Client: My target is a DUF3006 family protein from Clostridia: MIYTVKRIEEDLDFGCEERPKGMPVMAIVTLMDSSGEEIRIKAEDAMLYECNINEGDKVCLDANNKLEKVK

The starting minibinder is: MREELRREFEAFERIVREFPLSEREKARLARKTFREIYKLVQEDERLSERFRERYREVRESGDFEELKNALREVIFQ

This is the structural model for those sequences.
Amino acid sequence: MIYTVKRIEEDLDFGCEERPKGMPVMAIVTLMDSSGEEIRIKAEDAMLYECNINEGDKVCLDANNKLEKVK
Amino acid sequence: MREELRREFEAFERIVREFPLSEREKARLARKTFREIYKLVQEDERLSERFRERYREVRESGDFEELKNALREVIFQ
């Protein structure tokens, strides 16, 4: 299933506490399907940049719920 | 493009100047600004690669001043 990346936000798992040093910055990615339904996926912020995934991009989820950019 | 990047950076600096933000809040705003800028440059492979490289160097420190300086470098260099 192909989604559009609607929003990428920083994940604040620590209840507004500071992220411990050495822990990766995490992001919450809101995906929207063609019907307008939304799901939220947790991903490493670094992975989104390395894979060049940004808002407006088309993506799919693999069997492990990992984001893949659709060309 | 350069003007859009400049406007995003100036908006970021205005917020930092005008609101009493904690160091954590300022660092978070800087990371959000990086993502906004990245949206503007993502179609240019050279700029986006340079952006990713510079951000990779600073993203995990959480230090606002390092994040701000990296952001300025990416935008104005």

Where do they meet?

Consultant: The binder's second and third helices cover a largely acidic site. It includes the target's helical D45, Y49 and E50, strand residues I8 and E10, and loops around R19 and N52. Every structure and binding outcome here is computed rather than measured. Each candidate makes replacements in the baseline, the best binder so far.

Client: How does R to K at position 35, with F to D at 51, compare with the start in predicted affinity?

Consultant: It falls far short, with no reliable pose. Binder R35 normally pairs with target D45, lies against I8 and Y49, and hydrogen-bonds to Y49 through its backbone. Lysine may fit less well, but putting a charge at position 51 could also disturb helix 3.

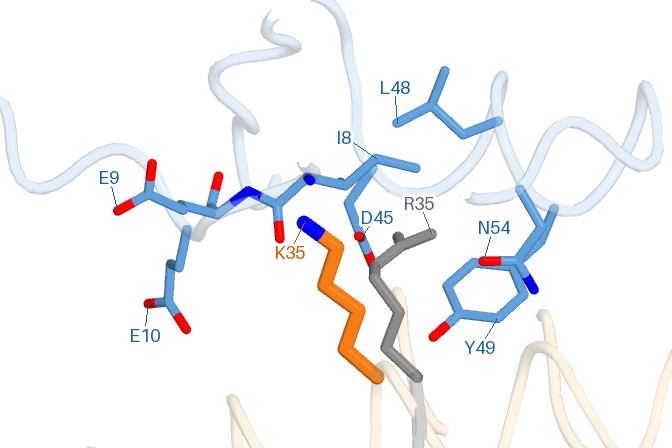
R to K at position 35, overlaid on the earlier pose near target D45 and Y49, with the old side chain gray, the new orange and the target blue. These views use one predicted model apiece and draw its polar contacts as dashes; only those that persist from model to model count as bonds in the text.

Client: True or false: Q to R at position 42, with S to R at 48, changes predicted binding very little.

Consultant: False; it improves, and this becomes the baseline. Binder Q42 only rested against target N54. The longer, positive arginine also hydrogen-bonds to target N52 and forms a salt bridge with D57, despite the nearby K69. Binder R48 just grazes target N52, though neither replacement is tested alone.

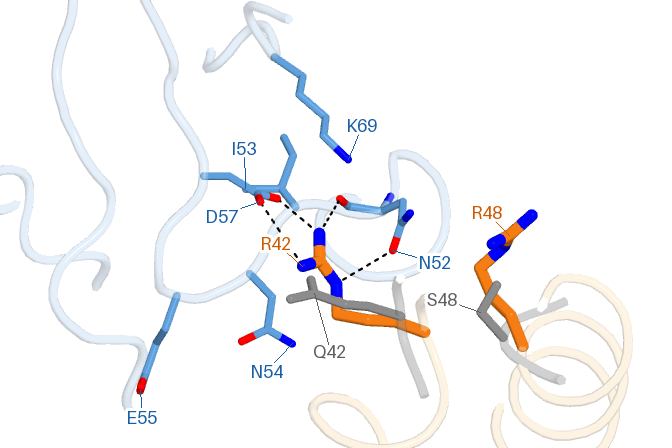
Q to R at position 42 and S to R at 48, near target N52, N54 and D57.

Client: Is it correct that R to V at both positions 31 and 42 outperforms the baseline?

Consultant: Incorrect; predicted binding is far weaker, and the pose uncertain. Short, neutral valines cannot reproduce the salt bridges from binder R31 to target E10 and binder R42 to target D57.

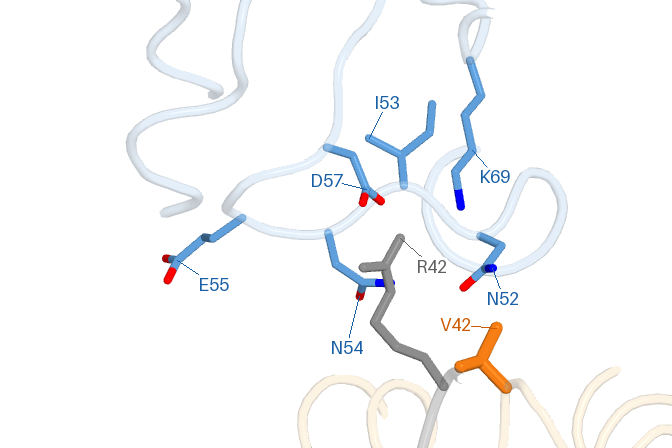
R to V at position 42, near target N52 and D57.

Client: Briefly: Y to I at position 55 and binding?

Consultant: It impairs predicted binding. Isoleucine still touches target Y49 but loses tyrosine's hydrogen bond to target D45, and binder E60 loses its bonds to target R19 and V25. Nonpolar contact alone seems insufficient here.

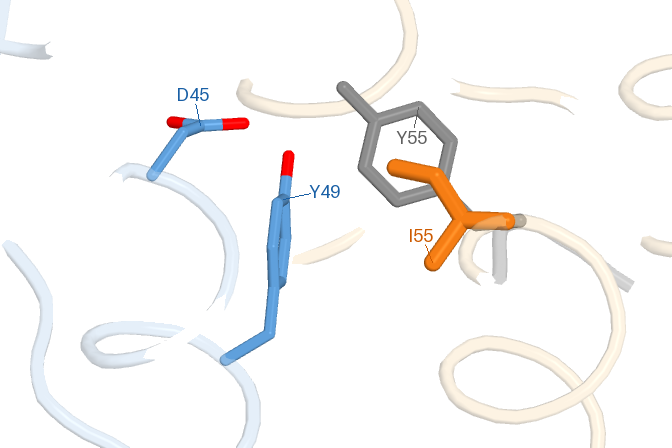
Y to I at position 55, near target D45 and Y49.

Client: With R to A at position 42 and R to Y at 48, would the binder lose grip?

Consultant: Yes, its modelled grip loosens greatly, leaving no dependable pose. Alanine cannot supply binder R42's bonds to target N52 and D57, though the new tyrosine may share the blame.

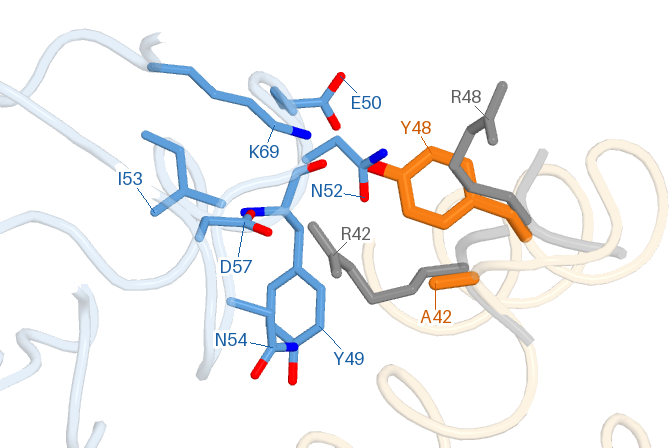
R to A at position 42 and R to Y at 48, overlaid on the earlier pose near target N52 and D57.

Client: Does E to D at position 60 make a stronger binder or a weaker one?

Consultant: Neither; predicted binding is equivalent, so binder E60 stays. The shorter aspartate loses the salt bridge to target R19, but keeps the backbone hydrogen bonds and adds contact with target G22 and M23, perhaps compensating.

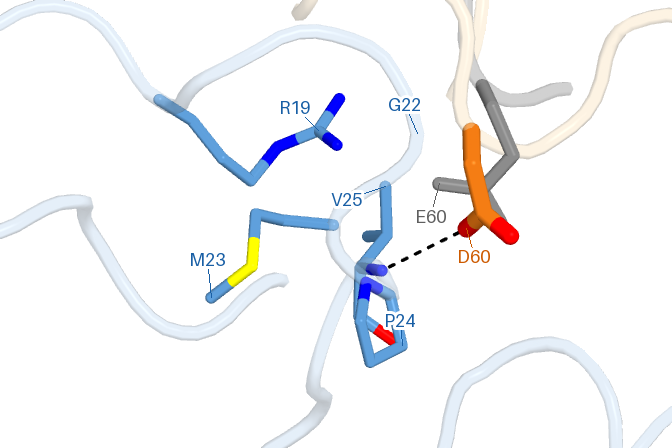
E to D at position 60, near target R19, G22 and M23.

Client: How does R to T at position 48, with R to Y at 52, compare with the baseline?

Consultant: Its predicted affinity falls far short. Binder Y52 touches target Y49 and hydrogen-bonds to target E50, but the old arginine's bond to Y49's backbone disappears, and binder T48 makes no lasting contact. Binder R56 also loses its salt bridge to target E50, and binder R42 a hydrogen bond to target N52. Those losses may outweigh the gains.

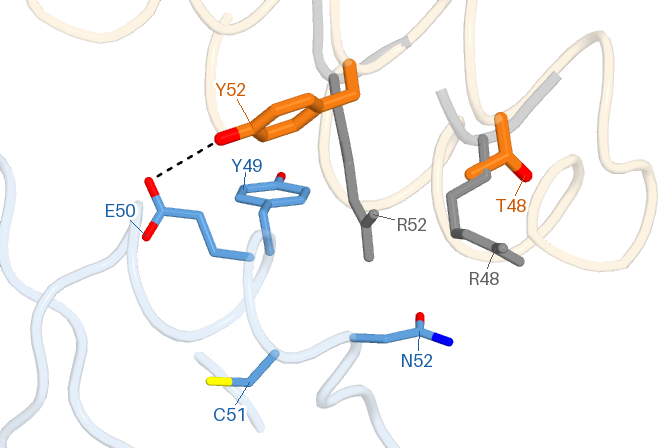
R to Y at position 52 and R to T at 48, near target Y49, E50 and N52.

Client: True or false: R to L at position 35, with R to K at 56, changes little.

Consultant: False; predicted binding deteriorates sharply, with no trustworthy pose. Leucine cannot pair with target D45 as binder R35 does. Lysine keeps the charge facing target E50, so it looks milder, but that is an inference.

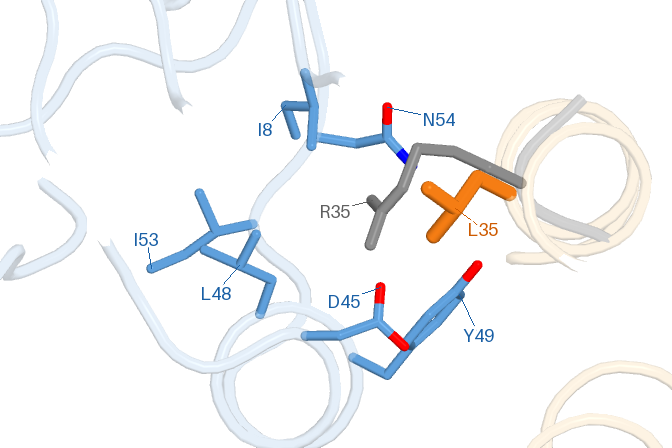
R to L at position 35, overlaid on the earlier pose near target I8, D45 and Y49.

Client: Is it correct that R to H at position 35, with R to K at 48, beats the baseline?

Consultant: Incorrect; it is predicted to underperform badly, its placement unresolved. Histidine is shorter and mostly neutral, probably a poor partner for target D45. Binder R48 was only brushing target N52.

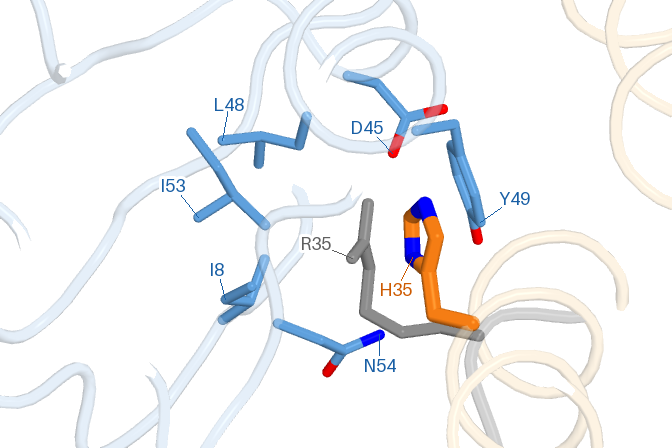
R to H at position 35, overlaid on the earlier pose near target D45 and Y49.

Client: Briefly: G to E at position 62?

Consultant: It improves predicted binding and is carried forward. This loop glycine had no lasting target contact, whereas glutamate forms a salt bridge with target R19. Even this acidic site offers a positive partner.

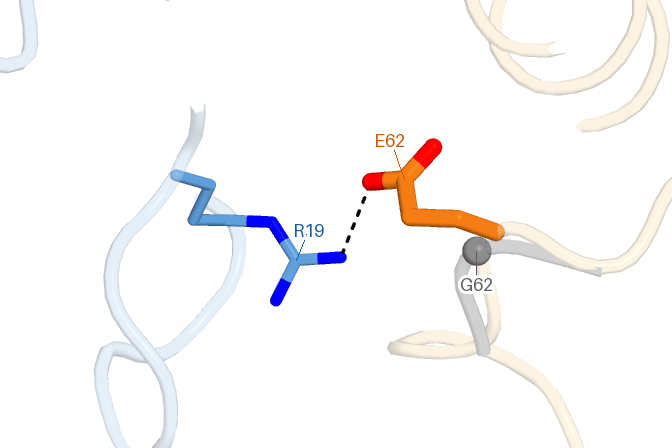
G to E at position 62, near target R19.

Client: Would R to H at position 42, with R to E at 59, loosen the grip?

Consultant: Yes, the predicted grip loosens. Histidine hydrogen-bonds to target N54 but gives up N52 and D57. Binder E59 touches target A46 as arginine did, though its charge may suit this surface less. Binder R31 also loses its salt bridge to target E10.

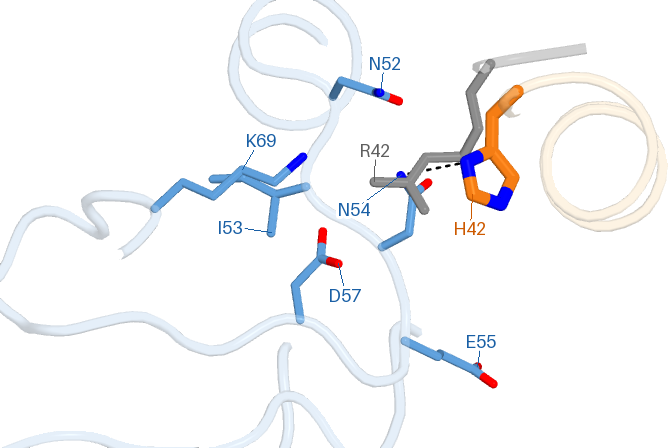
R to H at position 42, near target N52, N54 and D57.

Client: Stronger or weaker: R to V at position 35, with K to H at 39?

Consultant: Much weaker in the prediction, with no settled pose. Binder R35 and K39 paired with target D45 and E55 respectively, and neither replacement offers the same reach or charge.

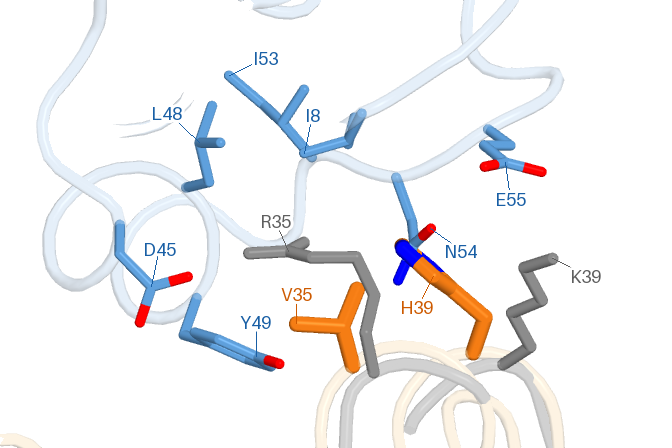
R to V at position 35 and K to H at 39, overlaid on the earlier pose near target D45 and E55.

Client: How does R to H at position 35 compare when paired with Y to V at 38?

Consultant: It falls far below the baseline in predicted affinity and cannot be placed reliably. Besides giving up binder R35, it removes the ring that lies against target Y49 and the tyrosine's hydrogen bonding to target Y49 and N52.

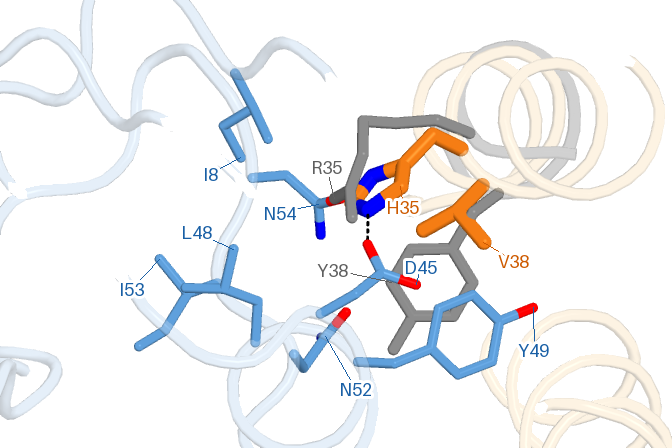
R to H at position 35 and Y to V at 38, near target D45, Y49 and N52.

Client: True or false: F to V at position 34, with F to W at 51, makes little difference.

Consultant: False; computed binding deteriorates greatly, and no clear pose emerges. Binder F34 skims target Y49, while binder F51 rests against it. These modest contacts hardly explain the loss; resizing both side chains may disrupt the binder's own packing.

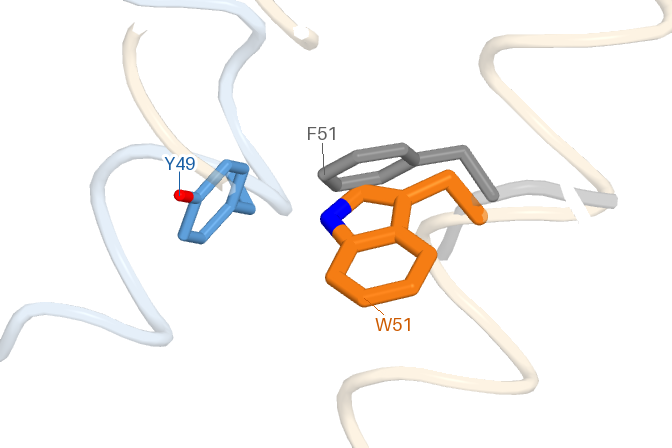
F to W at position 51, near target Y49.

Client: Is it correct that R to L at position 52, with E to N at 60, outperforms the baseline?

Consultant: Correct; it is predicted to bind better and becomes the baseline. Leucine trades hydrogen bonds to the backbone of target Y49 and E50 for nonpolar contact with Y49, whose backbone now bonds to binder R48. Asparagine keeps the contacts with target R19 and P24 and adds a hydrogen bond to V25's backbone. Either replacement could be responsible.

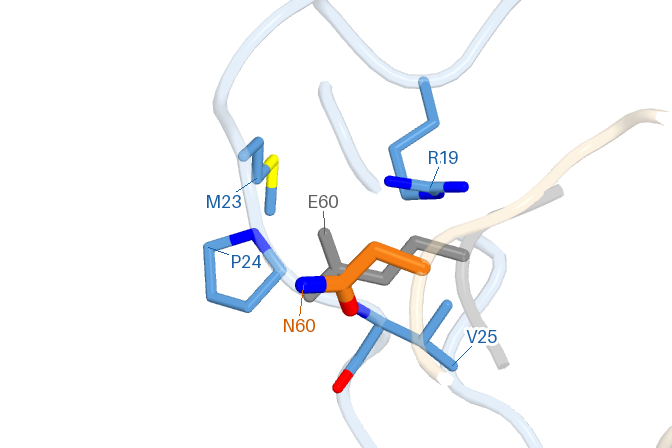
E to N at position 60, near target R19, P24 and V25.

Client: Briefly: R to H at position 24, with Y to R at 55?

Consultant: Little predicted effect, so the baseline stands. Histidine still touches target E18 but loses the bond to E17's backbone. Arginine keeps contact with target Y49 and swaps tyrosine's hydrogen bond to target D45 for a salt bridge, plausibly doing the same job.

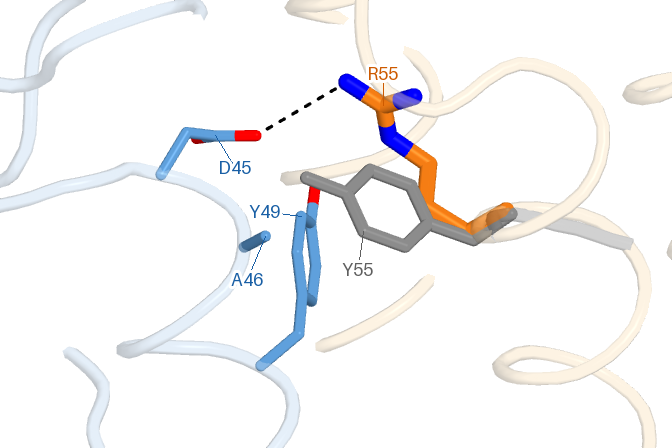
Y to R at position 55, near target D45 and Y49.

Client: Would a candidate with R to K at position 42 and E to N at 62 lose grip?

Consultant: Yes, its grip is expected to loosen. Lysine retains only the contact with target N54, losing N52 and D57, which suggests arginine's branched tip matters beyond its charge. Asparagine hydrogen-bonds to target E18 and R19 but forfeits glutamate's salt bridge.

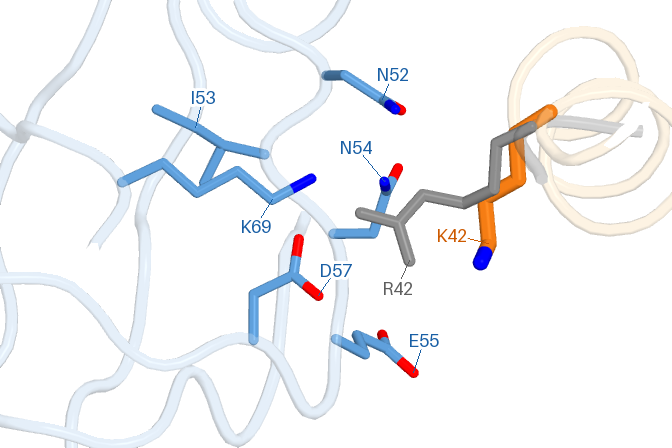
R to K at position 42, near target N52, N54 and D57.

Client: Stronger or weaker: R to Q at position 31, with Y to M at 55?

Consultant: Far weaker, as modelled. Glutamine only brushes target E10, where arginine formed a salt bridge. Methionine touches target Y49 but loses the hydrogen bonds to target D45 and A46, echoing isoleucine's loss of D45. Both may contribute.

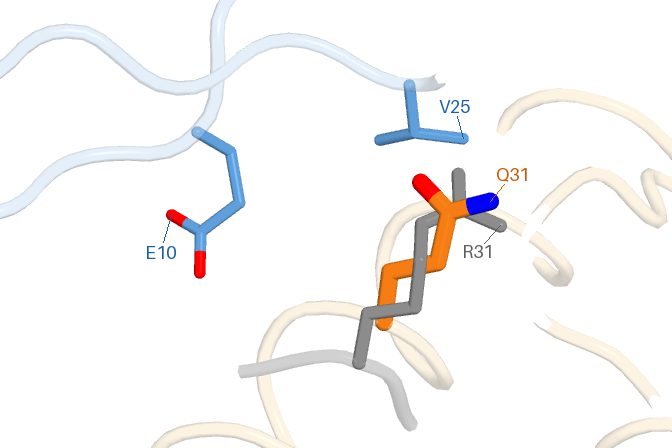
R to Q at position 31, near target E10 and V25.

Client: How does R to G at position 24 compare with the baseline?

Consultant: It matches closely in predicted affinity and is not kept. Glycine loses the contacts with target E17 and E18, so these apparently contribute little.

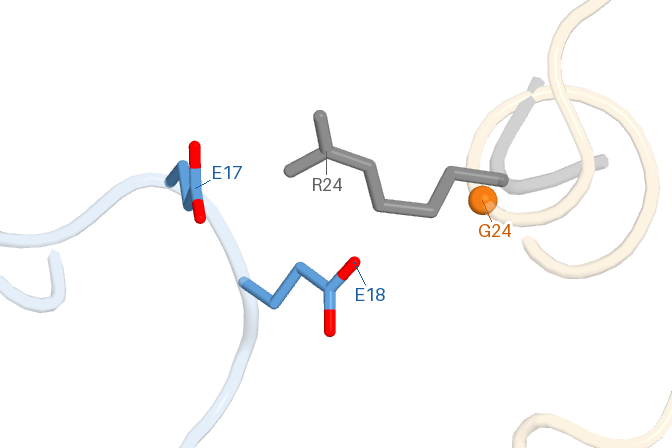
R to G at position 24, near target E17 and E18.

Client: Which design is best overall?

Consultant: The one combining Q to R at position 42, S to R at 48, R to L at 52, E to N at 60 and G to E at 62. It is predicted to bind far better than the start, with a confidently modelled interface.

Its sequence is: MREELRREFEAFERIVREFPLSEREKARLARKTFREIYKLVREDERLRERFLERYREVRNSEDFEELKNALREVIFQ

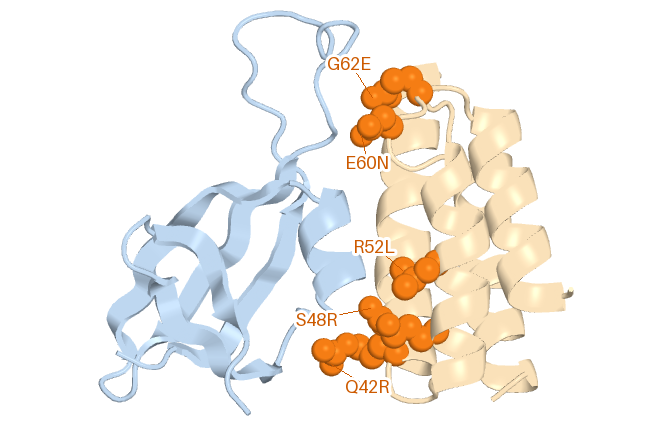
The final complex, with the target pale blue, the binder pale orange and side chains differing from the start as orange spheres.

Client: What does this target want from a binder?

Consultant: The predictions favor arginines at binder positions 31, 35 and 42, facing target E10, D45 and D57, with binder K39 and R56 meeting target E55 and E50. They favor surrounding target Y49 with binder Y38, F51 and L52, plus a side chain at 55 that also bonds to target D45, such as tyrosine or arginine. Binder R48 and N60 bond to the target's backbone, and glutamate at 62 pairs with target R19. Position 24 tolerates change.

They argue against shortening or neutralizing the arginines at 31, 35 and 42, a nonpolar residue at 55, or disturbing the phenylalanines at 34 and 51. Most replacements come in pairs, so individual roles are clearest at positions 24, 55, 60 and 62.